User: The target is an antibiotic biosynthesis monooxygenase from Pseudomonadota: MTCQVILDIRVKEALLEDFRSWMRRTLPETRAYDGCNNLYIVQNQDDPLALVVIEQWDTRLKYEKYLAWRTETGVVDELVAMLDGEPTFRFFDYFGV

The starting binder is an antibody Fv: VH: EVQLVESGGGLVQPGGSLRLSCAASGFTLSNYVQSWVRQAPGKGLEWVSVISKGGRTNYADSVKGRFTISRHNSKNTLYLQMNSLRAEDTAVYYCARSFYGLDVWGQGTTVTVSS VL: DIVMTQSPSFLSASVGDRVTITCRASQGLINIVAWYQQKPGKAPKLLIYAADDLASGVPSRFSGSGSGTEFTLTISSLQPEDFATYYCQQRYFTGPSTFGQGTKLEIK

This is the structural model for those sequences.
Amino acid sequence: MTCQVILDIRVKEALLEDFRSWMRRTLPETRAYDGCNNLYIVQNQDDPLALVVIEQWDTRLKYEKYLAWRTETGVVDELVAMLDGEPTFRFFDYFGV
Amino acid sequence: EVQLVESGGGLVQPGGSLRLSCAASGFTLSNYVQSWVRQAPGKGLEWVSVISKGGRTNYADSVKGRFTISRHNSKNTLYLQMNSLRAEDTAVYYCARSFYGLDVWGQGTTVTVSS
Amino acid sequence: DIVMTQSPSFLSASVGDRVTITCRASQGLINIVAWYQQKPGKAPKLLIYAADDLASGVPSRFSGSGSGTEFTLTISSLQPEDFATYYCQQRYFTGPSTFGQGTKLEIK
Repeated sequence: MTCQVILDIRVKEALLEDFRSWMRRTLPETRAYDGCNNLYIVQNQDDPLALVVIEQWDTRLKYEKYLAWRTETGVVDELVAMLDGEPTFRFFDYFGV
Repeated sequence: EVQLVESGGGLVQPGGSLRLSCAASGFTLSNYVQSWVRQAPGKGLEWVSVISKGGRTNYADSVKGRFTISRHNSKNTLYLQMNSLRAEDTAVYYCARSFYGLDVWGQGTTVTVSS
Repeated sequence: DIVMTQSPSFLSASVGDRVTITCRASQGLINIVAWYQQKPGKAPKLLIYAADDLASGVPSRFSGSGSGTEFTLTISSLQPEDFATYYCQQRYFTGPSTFGQGTKLEIK
């Protein structure tokens, strides 16, 4: 069953433009990863440091394997270094409407 | 050949300190994640601590504030500084490399905390 | 902390049996699960990583499955050398790791 992923993050104020560049470099491989169907990132209009990554994956397991890959390659360490606080992950089924 | 060798175990009194070392050969520690895992006599495995490729660390609640994991890159050696030792810290301590799981283990070094 | 609960804690089975060991995570966060085999007096050995990927040199009778909070290790046809204790381990990608309490597998 498809898995919808919502990733809530807050970027350190001084690093917002570095983060934008970093995402441009890293997201192409995410979009090409086995099981990624769609991904986009949106910025909160009232709080520009608050971002949401919205993703659709074939299965939760494929997403978890993708994240394991990013962890083992050191990309998660780079992400965490630019964040203010911990990322929040939520997982959803498509509601069908 | 990829190897990890632990050392520094021994007998220590409650409240004492001990530093464990884990020497790596055949690979560069800073290219991988490393963990310490312990096993009390007759008990199961207990994860103790991790250090990521980027140096980010985390600890089990049972050792947080007392144990410190570190890595010395030029010596290719992982350390576990253990302070304020308690009887329940008595165990065989393993170091392990992580690559999608703990794929390389040392043979372990024994720590005994006893009066 | 995420608690990993294995079941059963003990299992007695015959050579040739299909054996299933389960591991349940206390939270539905991202749990990247590995399975290990440990024989007496030896360091553990990695069997399965990323829930269902077989580690190098591990016989194909071993398999893993699951995601989220439920994970399973299966031995399709038990062999005499499979007498051991088995552990699951989760690694939350930004948080602490934990092992299950272990499953001791005895051969009848």

Where do they meet?

Expert: Mainly along the target's helical surface from Arg60 to Val80, and at its strand residues Phe89 and Phe91. The site mixes hydrophobic side chains with charged ones, including Lys65, Glu72 and Asp77. All structures and binding outcomes here are computed, not measured. Numbering is sequential along each chain. Binder residues carry VH or VL, and those without a chain label belong to the target.

User: The starting design is the current lead. Tighter or looser binding after VL G28Y?

Expert: Looser, by prediction. The backbone of VL Gly28, in CDR-L1, hydrogen bonds to target Arg60, whereas tyrosine only grazes that residue. Glycine may allow a loop shape that the bond needs. The swap is dropped.

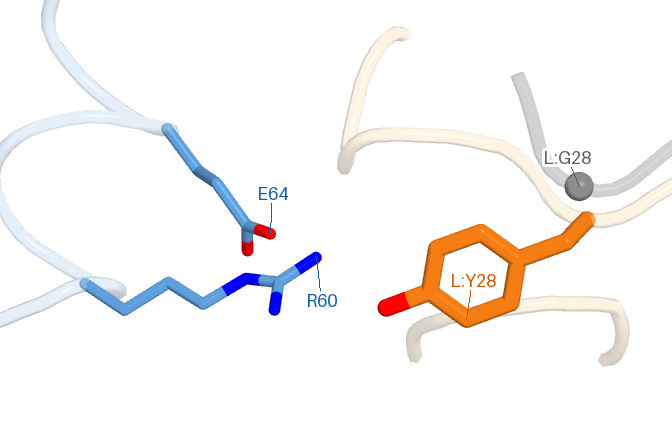
VL G28Y near target Arg60 and Glu64, with the old binder laid onto the new pose, the old residue gray, the new one orange and the target's residues blue. In every panel, a dashed line is a polar contact in that particular model; a bond that most other predictions lack is treated as absent in the text.

User: Does VH S98G + VL L29V + VL I32A make a better binder?

Expert: No, its predicted binding is far poorer, so the current lead stays. Beforehand, VH Ser98 brushes target Glu72, the VL Leu29 backbone bonds to Arg60, and VL Ile32 rests against Ala68. The variant has no reliable pose, so its contacts are unknown. Shrinking all three side chains may remove packing or loop support, but no single swap can be blamed.

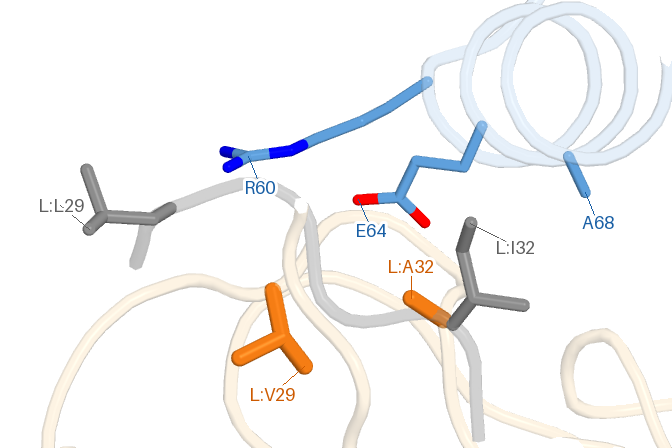
VL I32A and VL L29V, with the variant laid onto the earlier design's pose beside target Arg60, Glu64 and Ala68.

User: Evaluate VH Y100F against the current lead.

Expert: It probably matches it in predicted binding, and is not kept. Phenylalanine covers target Ala68, Trp69 and Glu72 just as this CDR-H3 tyrosine does, although the backbone hydrogen bond to Glu72 goes, as does the contact between VL Ile32 and Ala68. The ring seems to matter more than its hydroxyl.

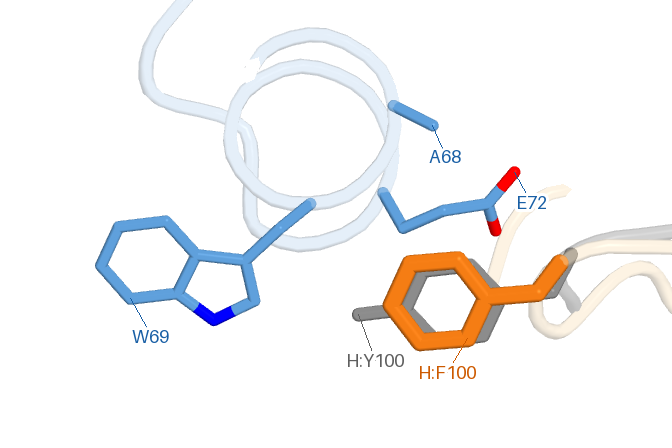
VH Y100F with target Ala68, Trp69 and Glu72.

User: Is binding lost with VH T57I?

Expert: No, predicted binding improves, and this becomes the current lead. Neither threonine nor isoleucine at this CDR-H2 position touches the target consistently, and elsewhere VL Ile30 loses contact with Glu64. The contacts do not explain the gain.

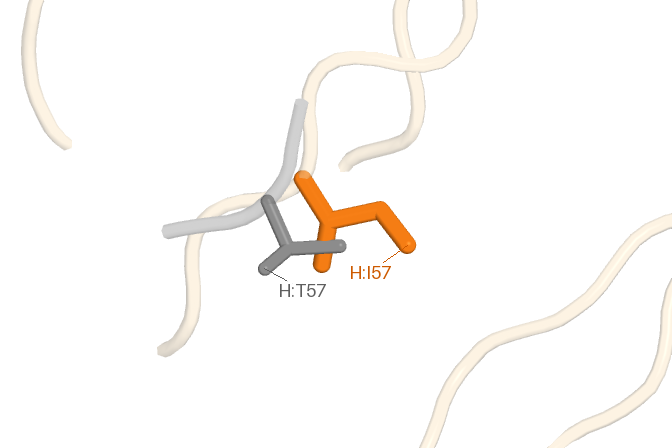
VH T57I, with no target residue close enough to draw.

User: Tighter or looser after VH V33I + VL I30V + VL F93W?

Expert: Tighter, as modelled, and all three carry forward. In CDR-L3, VL Phe93 lies against target Leu67, Val76 and Phe89. Tryptophan keeps those, reaches Leu79 and Pro87, and adds a backbone hydrogen bond to Thr71. VL Val30 retains isoleucine's contacts with Leu67, Phe89 and Phe91 and picks up Glu64, while VH Ile33 skims Thr71 as well as Glu72. The larger ring plausibly fills the hydrophobic patch better, but this step does not isolate it.

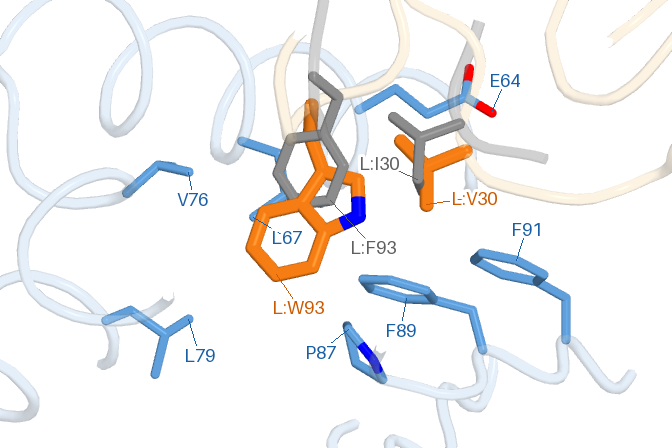
VL F93W and VL I30V with target Glu64, Leu67, Val76, Leu79, Pro87, Phe89 and Phe91.

User: Is the VH S52Y + VH Y100W + VL Y92K version a better binder than the current lead?

Expert: No, it is predicted to be poorer, and is set aside. VH Ser52 hydrogen bonds to target Asp77, while tyrosine leans on Thr71 instead. VH Trp100 still covers Ala68, Trp69 and Glu72 but lacks the backbone bond to Glu72. VL position 92 only brushes Glu86 either way. The missing hydrogen bonds may be the cost, though the swaps cannot be separated.

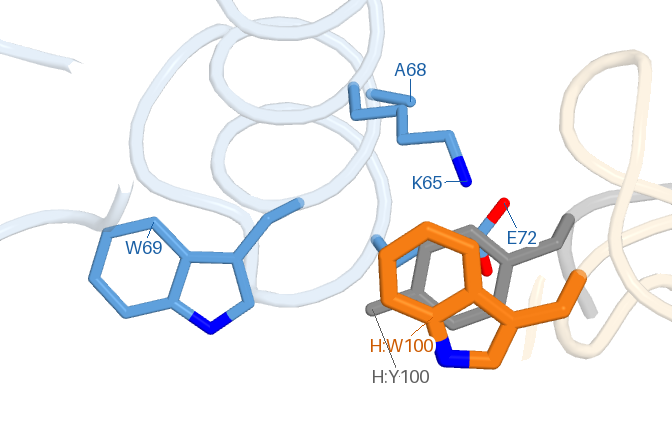
VH Y100W with target Lys65, Ala68, Trp69 and Glu72.

User: Evaluate VH F99L + VL L29K + VL D52G.

Expert: It is expected to underperform the current lead by a wide margin, so none of it is kept. VL Asp52, in CDR-L2, forms a salt bridge with target Lys65 that glycine cannot make. VL Lys29 preserves the backbone bond to Arg60, VH position 99 still only grazes Glu72, and VH Ile33 settles against Thr71 and Glu72. The lost charge pair is a likely cause, but a lysine near the positive Arg60 or altered loop packing could contribute.

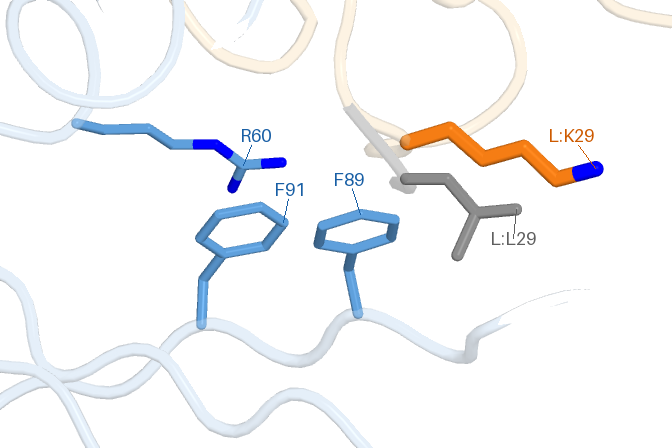
VL L29K with target Arg60, Phe89 and Phe91.

User: Is binding lost with VL N31G?

Expert: No, the prediction is a gain, and the swap joins the current lead. Asparagine and glycine alike make only glancing contact with target Glu64. Elsewhere, VH Ile33 now rests on Thr71, and VL Val30 leaves Leu67. Glycine may let CDR-L1 sit more comfortably, but the contacts give no clear reason.

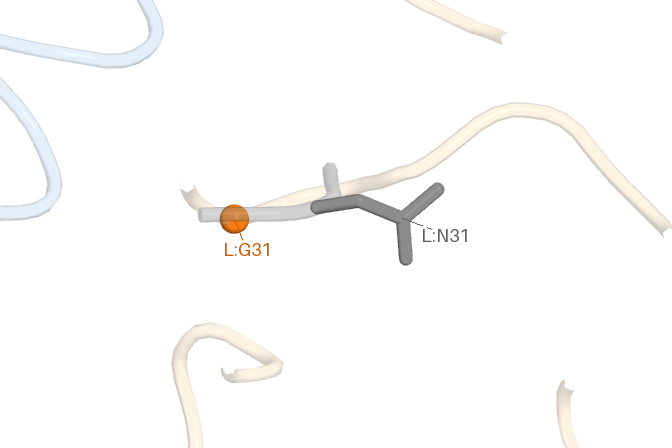
VL N31G, with no target residue near enough to show.

User: Tighter or looser after VH Y100K?

Expert: Far looser, by prediction, so tyrosine stays. Its ring spans target Ala68, Trp69 and Glu72, and its backbone bonds to Glu72. Lysine hardly reaches Glu72 despite the opposite charge. VH Arg56 gains packing against Asp77, but VL Trp93 loses its bond to Thr71. A flexible, charged chain appears to be a poor substitute for a flat ring here.

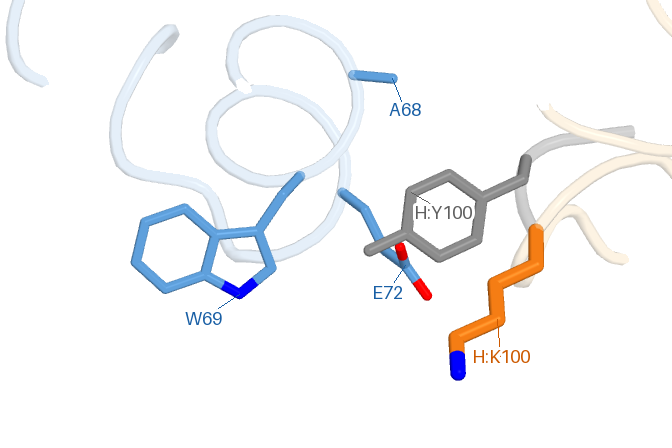
VH Y100K with target Ala68, Trp69 and Glu72.

User: Does VL L29I give a better binder?

Expert: No, modelled binding is poorer, and leucine remains. Both residues bond to target Arg60 through the backbone, so the losses lie elsewhere. In the framework, VL Ser67 leaves Leu61 and VL Gly68 loses its backbone bond to Glu64. The bond from VL Trp93 to Thr71 also goes. Isoleucine branches closer to the backbone, which may shift the neighbouring loops.

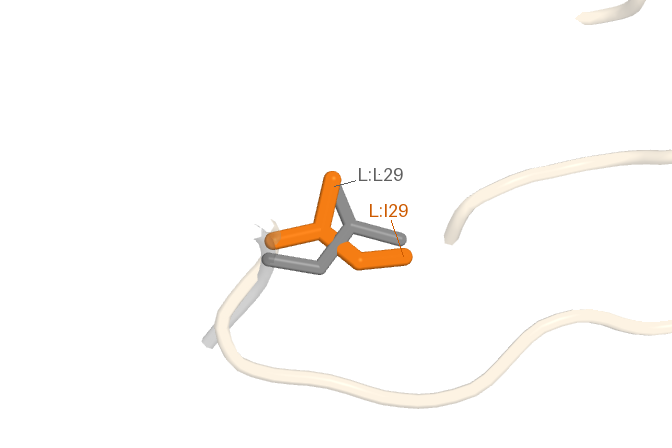
VL L29I, with no target residue within drawing range.

User: Evaluate how VL W93V affects the binder.

Expert: It probably falls short of the current lead in computed binding, and is dropped. Valine still touches target Leu67, Val76 and Phe89, but gives up tryptophan's reach to Leu79, Val80 and Pro87 and the backbone bond to Thr71. VL Thr94 gains a hydrogen bond to Glu86 and contact with Pro87, apparently too little to compensate. This supports the idea that the patch suits a large side chain.

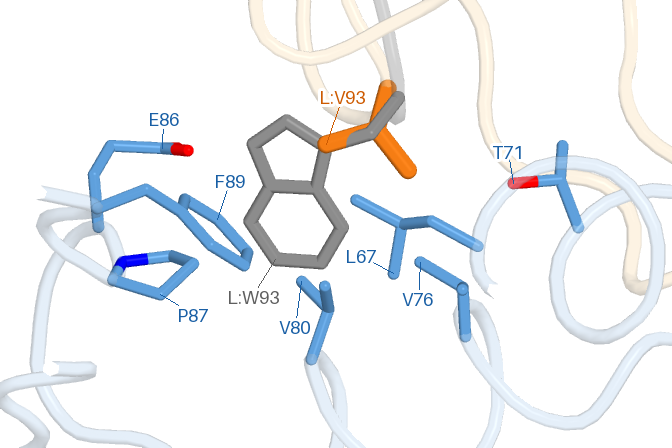
VL W93V with target Leu67, Thr71, Val76, Val80, Glu86, Pro87 and Phe89.

User: Is binding lost with VH R56P?

Expert: Yes, predicted binding declines sharply, and the current lead stands. VH Arg56 forms a salt bridge with target Asp77 and lies along Val80, whereas proline simply sits against Asp77. VH Ser52 also loses its hydrogen bond to Asp77, and Thr71 loses its packing with VH Ile33 and its bond with VL Trp93. Besides removing the charge, proline may distort CDR-H2.

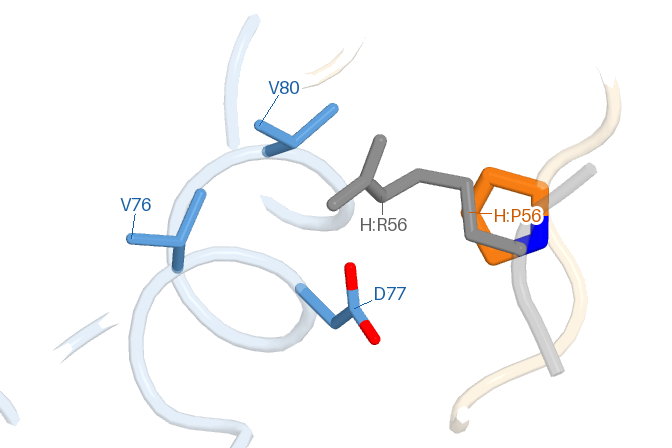
VH R56P with target Val76, Asp77 and Val80.

User: Tighter or looser after VH R56Y?

Expert: Far looser, as computed, so arginine is retained. Tyrosine only skims target Asp77 and Glu86, without the salt bridge or the Val80 contact. VL Val30 regains Leu67 while VL Trp93 loses it, and the same links to Thr71 disappear as with proline. Since such different replacements both fare badly, arginine's charge and reach are probably what count.

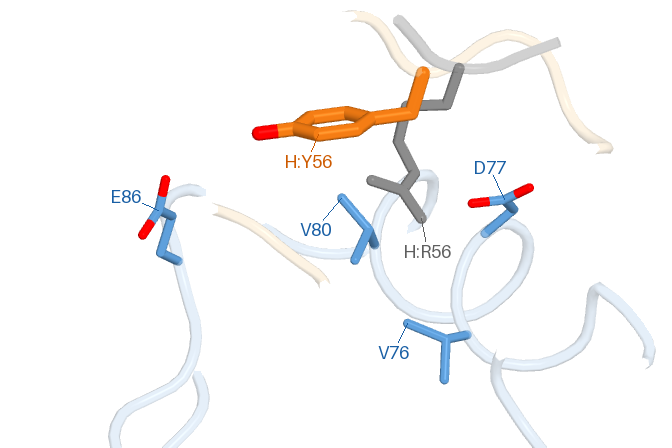
VH R56Y with target Val76, Asp77, Val80 and Glu86.

User: Is the VH Y100N version a better binder?

Expert: No, it is expected to bind less well, and is not adopted. Asparagine keeps the backbone bond to target Glu72 but loses the ring's packing across Ala68, Trp69 and Glu72. Elsewhere, VH Lys53 meets Gly74 and VL Ile32 leaves Glu64. Phenylalanine keeps the packing without the bond and holds level, so the packing looks more important.

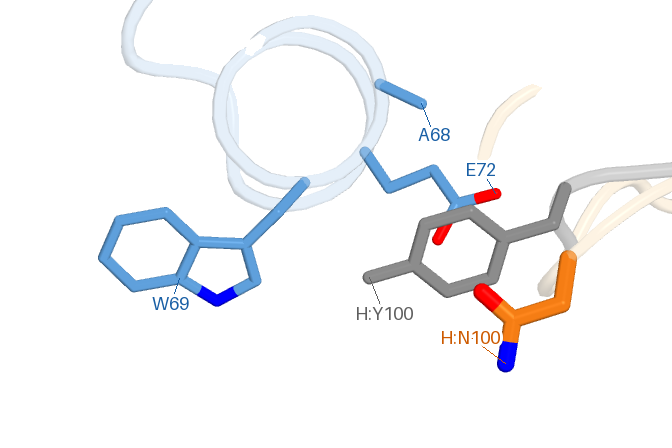
VH Y100N with target Ala68, Trp69 and Glu72.

User: Evaluate VL R91S against the current lead.

Expert: It is predicted to underperform badly, and is discarded. VL Arg91, in CDR-L3, forms a salt bridge with target Glu72, while the short, neutral serine makes no lasting contact. VL Trp93 gains packing against Thr71, but VH Ile33 parts from Thr71, VL Ile32 from Glu64, and VL Ser67 from Arg60. The salt bridge may help seat the wider interface.

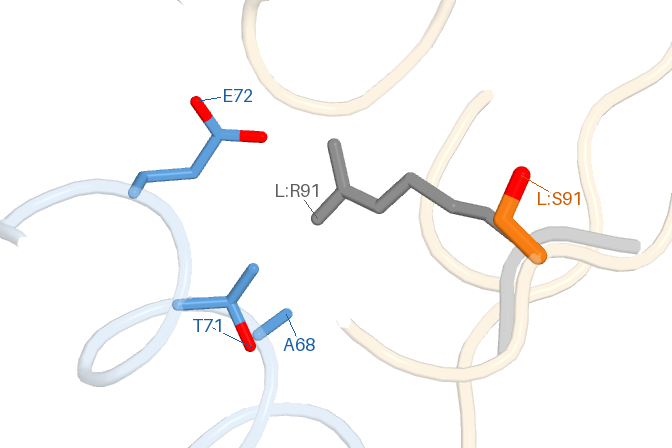
VL R91S with target Ala68, Thr71 and Glu72.

User: Is binding lost with VL R91H?

Expert: Yes, modelled binding falls steeply, so arginine stays. Histidine loses the salt bridge to target Glu72 and finds no stable contact in its place. VL Ser67 again leaves Arg60, and VL Trp93 loses its bond to Thr71. Shorter than arginine and mostly uncharged at neutral pH, histidine seems no better suited than serine.

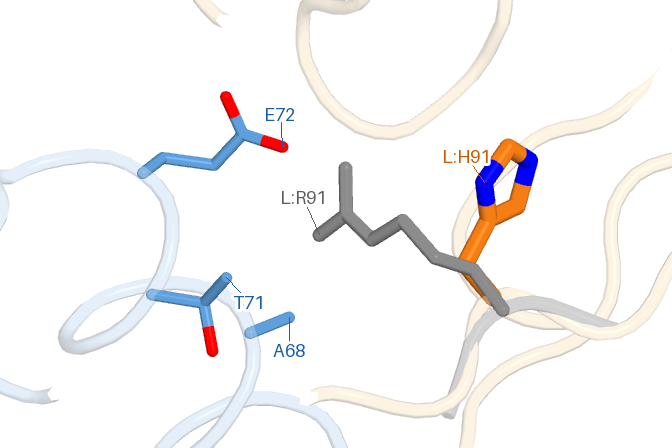
VL R91H with target Ala68, Thr71 and Glu72.

User: Which design is best overall?

Expert: The one carrying VH V33I + VH T57I + VL I30V + VL N31G + VL F93W. It is predicted to bind far better than the start, and its interface is modelled with confidence.

Its sequence is: VH: EVQLVESGGGLVQPGGSLRLSCAASGFTLSNYIQSWVRQAPGKGLEWVSVISKGGRINYADSVKGRFTISRHNSKNTLYLQMNSLRAEDTAVYYCARSFYGLDVWGQGTTVTVSS VL: DIVMTQSPSFLSASVGDRVTITCRASQGLVGIVAWYQQKPGKAPKLLIYAADDLASGVPSRFSGSGSGTEFTLTISSLQPEDFATYYCQQRYWTGPSTFGQGTKLEIK

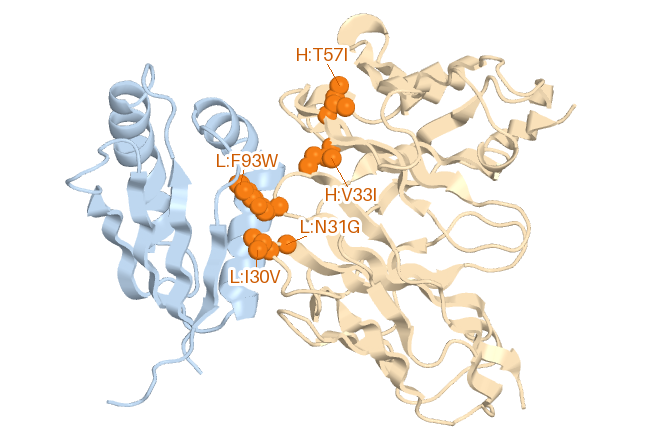
The whole final complex, with the target pale blue, the binder pale orange and the side chains that differ from the start as orange spheres.

User: What does this target want from a binder?

Expert: The predictions favor long, positive side chains facing its acidic residues: VH Arg56 for Asp77 and VL Arg91 for Glu72. They also favor tyrosine or phenylalanine at VH 100, over Ala68 and Trp69, and a large aromatic such as VL Trp93 on the hydrophobic patch around Leu67, Val76 and Phe89.

A small hydrogen bond donor at VH 52, facing Asp77, and an acid at VL 52, facing Lys65, look worth keeping, though that evidence comes from combined swaps. VL Gly28, VL Leu29, VL Gly31 and VH Ile57 are preferred too, possibly for their effects on loop shape.

The predictions argue against neutralizing either arginine, replacing either aromatic with a small or charged residue, putting bulk at VL 28, or branching close to the backbone at VL 29.